Side-chain substitutions in a minibinder against a tail fiber assembly protein

A loop tyrosine, with its broad aromatic ring and accessible backbone, marked the site studied on this tail fiber assembly protein from Enterobacterales. Nearby lay an arginine and strands bearing several small side chains. An 87-residue minibinder met this surface mainly with its own strands. Nothing was measured: all structures and effects described here were computed.

Target sequence: MSFKMNEAAQTIKIYNLRADTQEFIGAGDAYIAPHTGLPAYCTDIEPPKIPDNHVAIFDEKKLLWTLVEDHRSKTVYDTRTGNAITVTEIGPLPDHSTSLSPDGVYQKWNGKAWCFSVKN

Starting binder sequence: GVRVKEIEVTIAGLPLKLIFQESDGRLAVKVRDLDNPDKLYSLAYYEPEDPEEEPVLTPYVPPKDLDTVLRIKDEVKRLMEEFLRER

Folding the sequences together gives this model.
């Protein structure tokens, strides 16, 4: 539902957006002066319920929400190299990654676990 | 470009998270009371397409008492001006 200006003041529920990612960052109430539009970086369109490890991203052109995986701040391990990866971007986990940390040198990923191996 | 700066401050005894957001000169400041974190409010905005227009400060969350609201608005205005001067 798109917002319409009114000649009387309104208090309406708004859904705030992070300006860089367009992700939902919290709902609140807004006081709207007569003949005034919505505050910046919000919408009056309610997001869907957001599952764990997801965020809702708002498309201002289509006026709709999309649920996207969000694993930011998690550490995962590249299954090919054992190197740690800190996730910094919205989206699914990287390909070839596991949450299981290798337990030392000479660890090779077998599809389910890290296993000791001295062969390259 | 787009700038987002989040800071945590205590104003009038309230622990607040402030989110300063600017894109193409269009500024908004959102505020969350960390003791009552369910809601995020839009506290201030500034529209650059009219460069002579002053930033608009909007009401903070009822039911805060008036003295507390004014103290929050005063400090946020100071922080907003600082944010706008930064590059």
């Amino acid at each position: 539902m798109s917002f319409k200006m009114n000649e009387a003041a309104q208090t309406i529920k708004i859904y705030n957006l992070r300006a860089d990612t367009q992700e939902f960052i919290g709902a609140g109430d807004a006081y709207i002066a007569p003949h005034t539009g919505l505050p910046a970086y919000c919408t009056d369109i309610e997001p869907p319920k957001i599952p764990d490890n997801h965020v809702a991203i708002f498309d201002e052109k289509k006026l709709l929400w999309t649920l996207v995986e969000d694993h930011r701040s998690k550490t995962v391990y590249d299954t090919r190299t054992g190197n740690a990866i800190t996730v910094t971007e919205i989206g699914p986990l990287p390909d070839h990654s596991t949450s299981l940390s290798p337990d030392g040198v000479y660890q090779k990923w077998n599809g389910k676990a890290w296993c000791f191996s001295v062969k390259n | 470009g787009v700038r987002v700066k989040e800071i945590e401050v205590t104003i009038a005894g309230l622990p607040l998270k402030l989110i300063f957001q600017e894109s193409d000169g269009r500024l908004a400041v959102k505020v969350r009371d960390l003791d009552n974190p369910d809601k995020l409010y839009s506290l201030a905005y500034y529209e650059p397409e009219d460069p002579e227009e002053e930033p608009v400060l909007t009401p903070y969350v009822p039911p805060k008492d008036l003295d507390t609201v004014l103290r929050i608005k005063d400090e946020v205005k100071r922080l907003m001006e600082e944010f706008l001067r930064e590059r």

Each variant was made from, and compared with, the best design so far, called the baseline. All substitutions were in the binder, and residues belong to the binder unless assigned to the target.

1. In the variant with p.Gln21Glu and p.Leu40Gln, the predicted interaction was greatly weakened, and no reliable complex emerged. Gln21, in strand 2, had hydrogen-bonded to the backbone of target Leu17 and Ala19, while Leu40, in strand 4, had rested against target Asn16, Ile25 and Gly26. Glutamate lacks the amide's hydrogen-bond donor, and glutamine is more polar than leucine, so either could have been responsible.

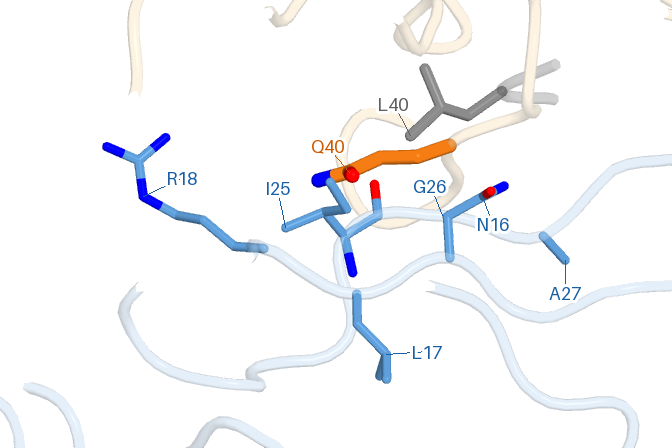
The p.Leu40Gln substitution on the baseline pose near target Asn16, Ile25, Gly26 and Ala27, with the old side chain gray, the new one orange and target residues blue. Throughout, dashed lines are the polar contacts of just the one model drawn; the description keeps to bonds found in a majority of the models.

2. For p.Glu6Lys with p.Ser42Thr, predicted binding deteriorated sharply, leaving the binder's placement uncertain. Glu6, in strand 1, had formed a salt bridge with target Arg18, and lysine would bring like charges together. That was a plausible cause, although threonine also added a branch where Ser42 had met target Pro39.

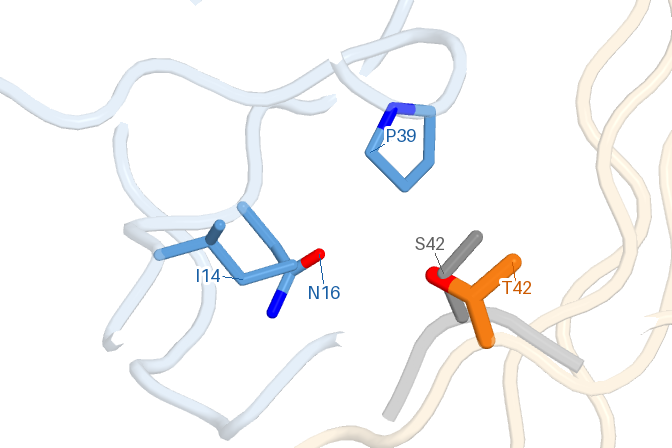
The p.Ser42Thr substitution with target Ile14, Asn16 and Pro39.

3. Calculations indicated that p.Gln21Leu with p.Lys30Gln strongly disfavored complex formation, and they yielded no dependable arrangement. Leucine could not reproduce the side-chain hydrogen bonds of Gln21. Lys30, in strand 3, had hydrogen-bonded to target Asn16 and the backbone of target Ala40, a span that the shorter, uncharged glutamine may have failed to cover.

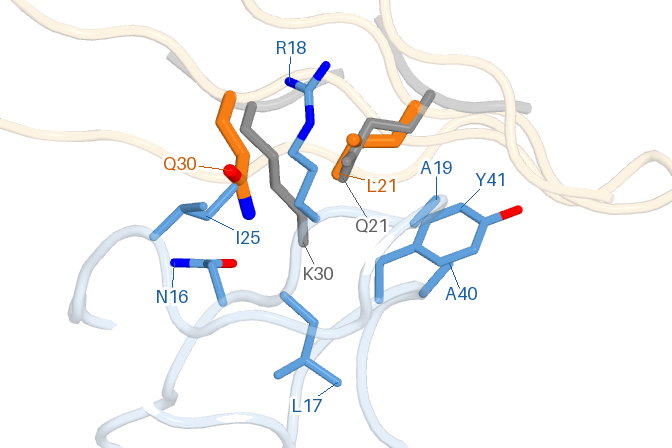
The p.Lys30Gln and p.Gln21Leu substitutions on the baseline pose, with target Asn16, Leu17, Ala19, Ala40 and Tyr41.

4. Should the binder carry p.Leu40Phe and p.Pro55Gly, the model predicted, its affinity would fall. Phe40 kept leucine's backbone hydrogen bonds but no longer lay against target Asn16. Asp38 gained a backbone bond with target Ala27, whereas Arg32 lost its bond to target Ile25 and Ser42 left target Pro39. Loop position 55 made no lasting contact with either side chain, but glycine may have loosened the binder, so the ring alone could not be blamed.

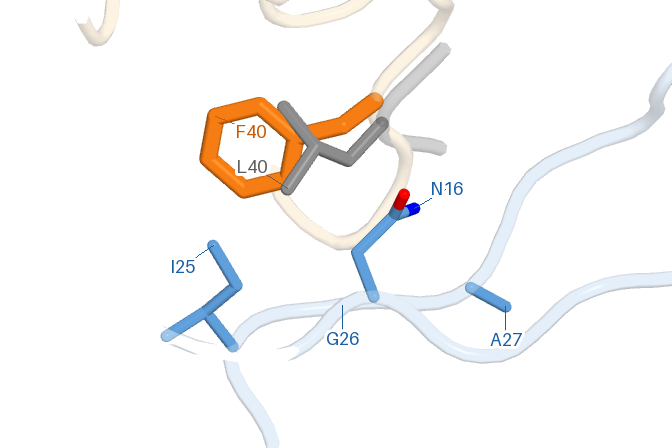
The p.Leu40Phe substitution with target Asn16, Ile25, Gly26 and Ala27.

5. The combination of p.Gln21Ile and p.Leu40Tyr was predicted to reduce binding severely, with no trustworthy docking. Like leucine, isoleucine at position 21 offered no polar group to the backbone of target Leu17 and Ala19. Any effect of the larger tyrosine beside target Ile25 and Gly26 could not be separated from that loss.

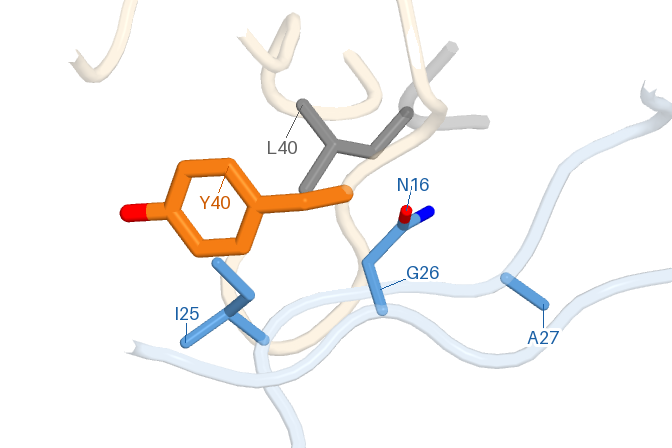
The p.Leu40Tyr substitution on the baseline pose, with target Asn16, Ile25, Gly26 and Ala27.

6. In the variant with p.Ala28Met and p.Leu40Trp, the modelled interaction was weakened. Met28, in strand 3, extended alanine's contact with target Tyr41 to target Pro39 and Ala40. Trp40 retained leucine's contacts and added a hydrogen bond to the backbone of target Ile25. However, Arg32 lost its own bond there, and the salt bridge from Lys39 to target Asp29 disappeared. The added bulk may have displaced useful neighbors.

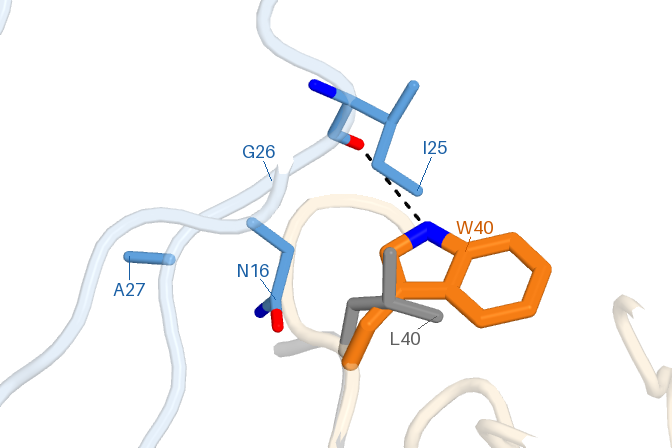
The p.Leu40Trp substitution with target Asn16, Ile25, Gly26 and Ala27.

7. For p.Leu27Asn with p.Lys30Glu, predicted binding deteriorated greatly, and the complex could not be modelled with confidence. Glutamate put a negative charge where lysine had donated a hydrogen bond to the backbone of target Ala40, probably a poor match for a carbonyl oxygen. Leu27 had made no persistent target contact, but a polar replacement might have destabilized strand 3.

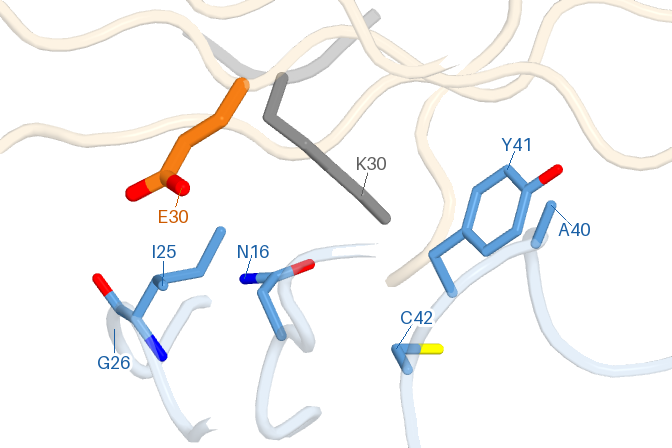
The p.Lys30Glu substitution on the baseline pose, with target Asn16, Ala40 and Tyr41.

8. Calculations indicated that p.Lys30Arg with p.Tyr41Phe favored complex formation, and both were carried forward. Arg30 kept lysine's hydrogen bonds and added one to the backbone of target Tyr41, although its nonpolar contact with that residue lapsed. The binder's own Tyr41, in strand 4, had only grazed target Asp29, and Phe41 made no sustained contact. A binder loop now engaged: Tyr60 formed a backbone bond with target Tyr31 and rested on target Pro39, while Pro62 met target Asp29. These gains may have outweighed the loss of the Lys39 salt bridge, the Leu40 bond to target Asn16 and the Ser42 contact with target Pro39.

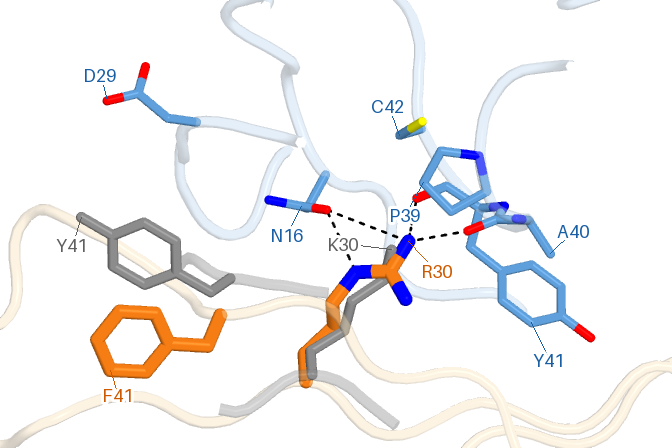
The p.Lys30Arg and p.Tyr41Phe substitutions with target Asn16, Asp29, Ala40 and Tyr41.

9. Should the binder carry p.Glu22Asp and p.Leu40Phe, its affinity was expected to rise, and this variant became the baseline. Position 22, in strand 2, stayed at the fringe of target Tyr41. Phe40 gave up a backbone bond with target Ala27 but spread across target Asn16, Ile25, Gly26 and Ala27, a stretch whose glycine and alanine plausibly left room for a flat ring. The same substitution had fared differently in variant 4, suggesting that its partner or the surrounding sequence mattered.

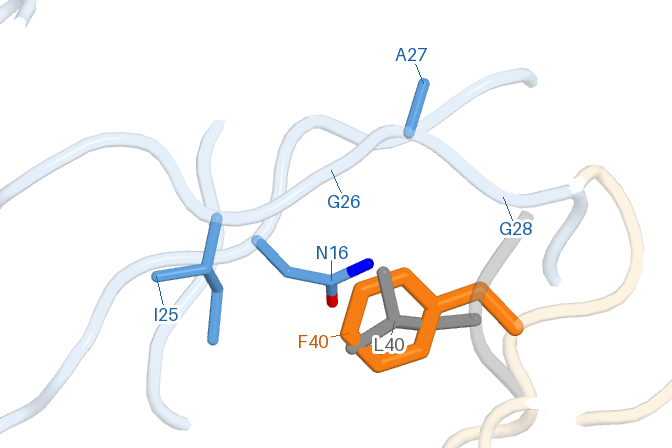
The p.Leu40Phe substitution with target Asn16, Ile25, Gly26, Ala27 and Gly28.

10. Together, p.Phe40Trp and p.Tyr60Phe were predicted to reduce binding. Despite its size, Trp40 lost touch with target Asn16. Phe60 retained the backbone bond with target Tyr31 and the contact with target Pro39, but without the hydroxyl it no longer reached target Ile32. Poorer fit at either position could have contributed.

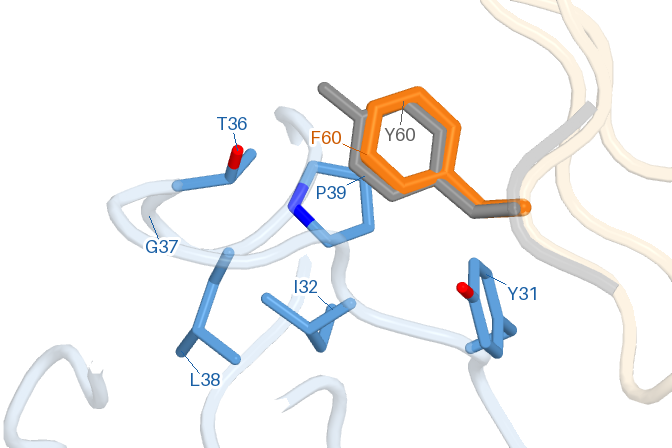
The p.Tyr60Phe substitution with target Tyr31, Ile32 and Pro39.

11. In the variant with p.Asp22Tyr and p.Pro63Leu, the computed interaction was greatly weakened. Tyr22, like aspartate, only skimmed target Tyr41, and Leu63 lost proline's faint contact with target Tyr31. Elsewhere, Arg30 no longer lay against target Asn16, and Tyr60 lost its backbone bond with target Tyr31. Proline in helix 1 may have held the preceding loop in a suitable shape.

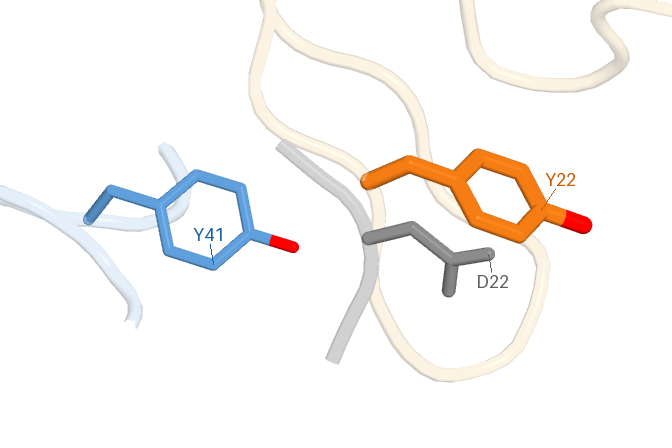
The p.Asp22Tyr substitution with target Tyr41.

12. For p.Asp38Ala with p.Val61Phe, predicted binding deteriorated. Both loop positions remained peripheral: residue 38 was near target Ala27 and residue 61 near target Tyr31. Arg26 even gained contact with target Tyr41, so the contacts did not explain the decline.

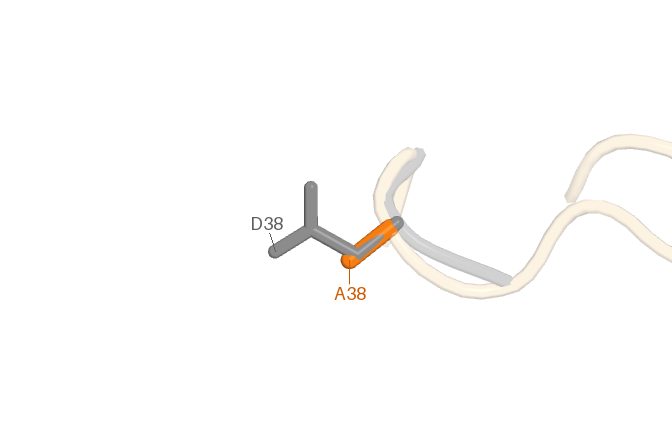
The p.Asp38Ala substitution, with no target residue close enough to be drawn.

13. Calculations indicated that p.Val2Thr with p.Arg30Lys favored complex formation, and both entered the baseline. Thr2, in strand 1, lay against target Ala19 and Asp20 as valine had, bringing a similar shape and a hydroxyl to a partly polar spot. Lys30 preserved arginine's hydrogen bonds to target Asn16 and the backbone of target Ala40 and Tyr41, and regained nonpolar contact with that tyrosine. Its slimmer tip may have fitted better, although neither substitution was tested alone.

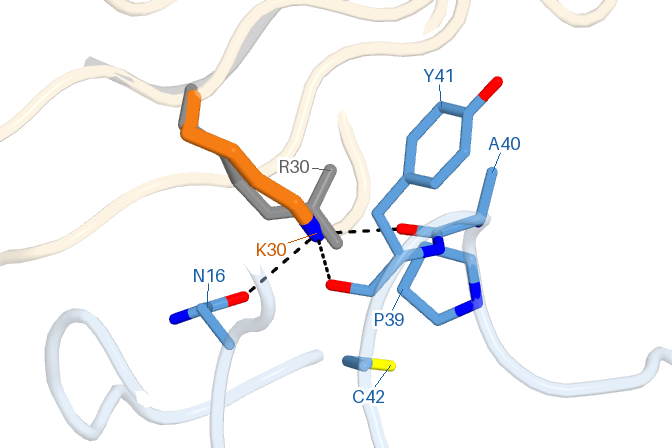
The p.Arg30Lys substitution with target Asn16, Ala40 and Tyr41.

14. Should the binder carry p.Glu6Phe and p.Lys30Met, its affinity was predicted to fall steeply, and no credible bound structure was found. Phenylalanine removed the salt bridge with target Arg18. Methionine resembled lysine's nonpolar stem but lacked its hydrogen-bonding tip. Hydrophobic bulk apparently could not replace both polar groups at once.

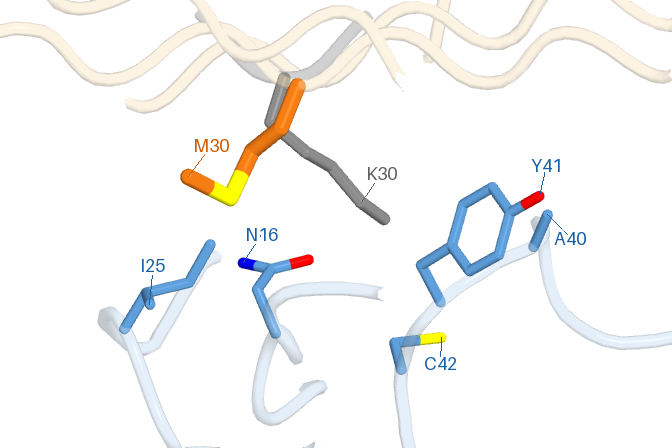
The p.Lys30Met substitution on the baseline pose, with target Asn16, Ala40 and Tyr41.

15. The pair p.Phe40Ile and p.Asp67Glu was predicted to leave binding about the same, and the baseline was retained. Ile40 covered only target Ile25 and Gly26 but restored the backbone bond with target Ala27. Position 67, in helix 1, stayed out of steady contact. Lys64 gained a salt bridge with target Asp29, while Tyr60 left target Ile32. These exchanges may have balanced, suggesting that a ring at position 40 was not essential.

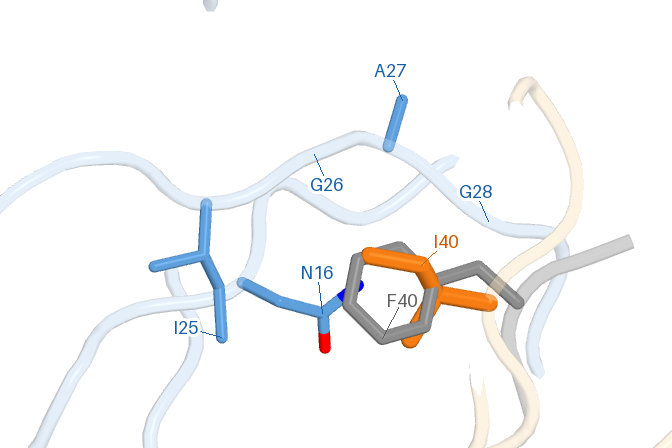
The p.Phe40Ile substitution with target Asn16, Ile25, Gly26 and Ala27.

16. In the variant with p.Gln21Leu and p.Arg26Leu, the predicted interaction was drastically weakened, with no well-defined binding mode. Leucine again removed the amide that had bonded to the backbone of target Leu17 and Ala19. Arg26, in strand 3, had lain along target Ala40 and Tyr41. Its hydrogen bond to that tyrosine used its own backbone, so leucine would chiefly have altered reach and charge.

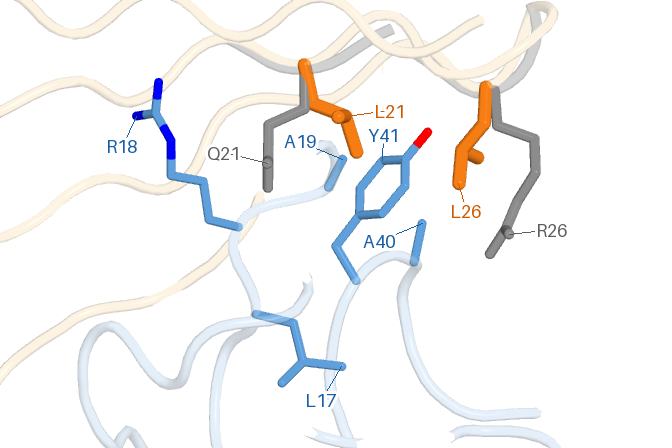
The p.Gln21Leu and p.Arg26Leu substitutions on the baseline pose, with target Leu17, Ala19, Ala40 and Tyr41.

17. For p.Ile19Met with p.Val61Asn, predicted binding deteriorated markedly. Ile19, in strand 2, had just brushed target Ile25, whereas methionine pressed against it and target Arg18. Asn61 met target Asp29, and Gln21 and Lys30 also gained contacts. Yet Phe40 left target Ala27, Ser42 left target Pro39, and Tyr60 lost its backbone bond with target Tyr31. As in variant 11, that bond's loss accompanied a large decline, suggesting that it mattered more than the added packing.

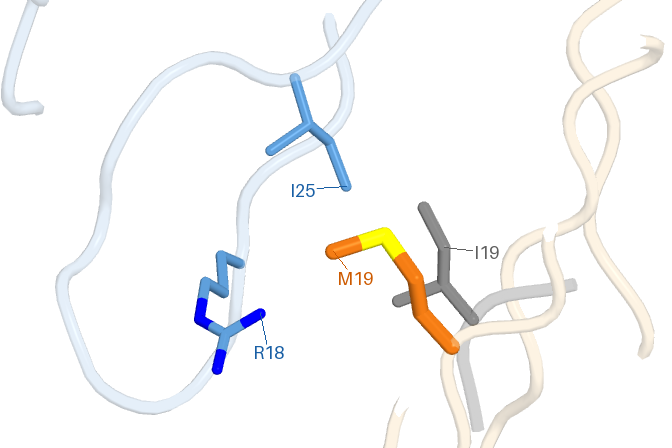
The p.Ile19Met substitution with target Arg18 and Ile25.

The best design overall was variant 13, which differed from the start by p.Val2Thr, p.Glu22Asp, p.Leu40Phe and p.Tyr41Phe, with Lys30 restored. It was predicted to bind far better than the starting design, and its interface was modelled with confidence.

Final binder sequence: GTRVKEIEVTIAGLPLKLIFQDSDGRLAVKVRDLDNPDKFFSLAYYEPEDPEEEPVLTPYVPPKDLDTVLRIKDEVKRLMEEFLRER

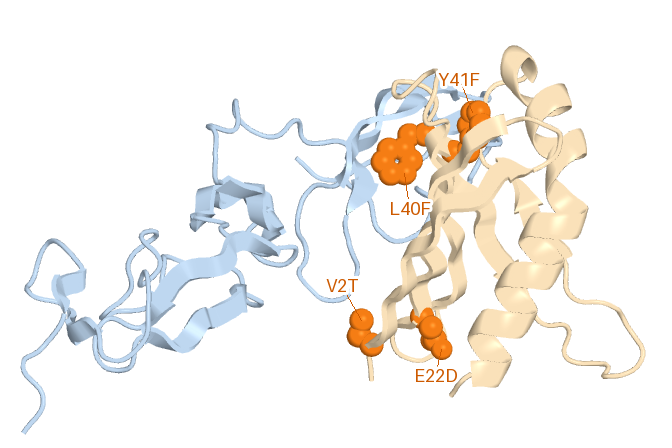
The final complex, with the target pale blue, the binder pale orange and side chains that differ from the start shown as orange spheres.

The predictions favored a binder that surrounded target Tyr41 with Gln21, Ser23, Arg26, Ala28 and Lys30 while satisfying the nearby target backbone. They favored a glutamine amide at position 21 for target Leu17 and Ala19, a long, positively charged donor at position 30 for target Asn16, Ala40 and Tyr41, and an acid at position 6 for target Arg18. Every variant that gave up one of these features lost its reliable pose, although each also carried a second substitution.

Around that polar core, the predictions favored a moderately sized hydrophobic residue at position 40 over target Ile25 and Gly26, with phenylalanine retained and isoleucine tolerated. They also favored keeping Tyr60 against target Tyr31, Ile32 and Pro39, with its neighbors Val61 and Pro63 intact. The changes to avoid, on this paired evidence, were charge reversals at positions 6 and 30, nonpolar replacements in the polar core, tryptophan or tyrosine at position 40, and added packing that came at the expense of the Tyr60 backbone bond.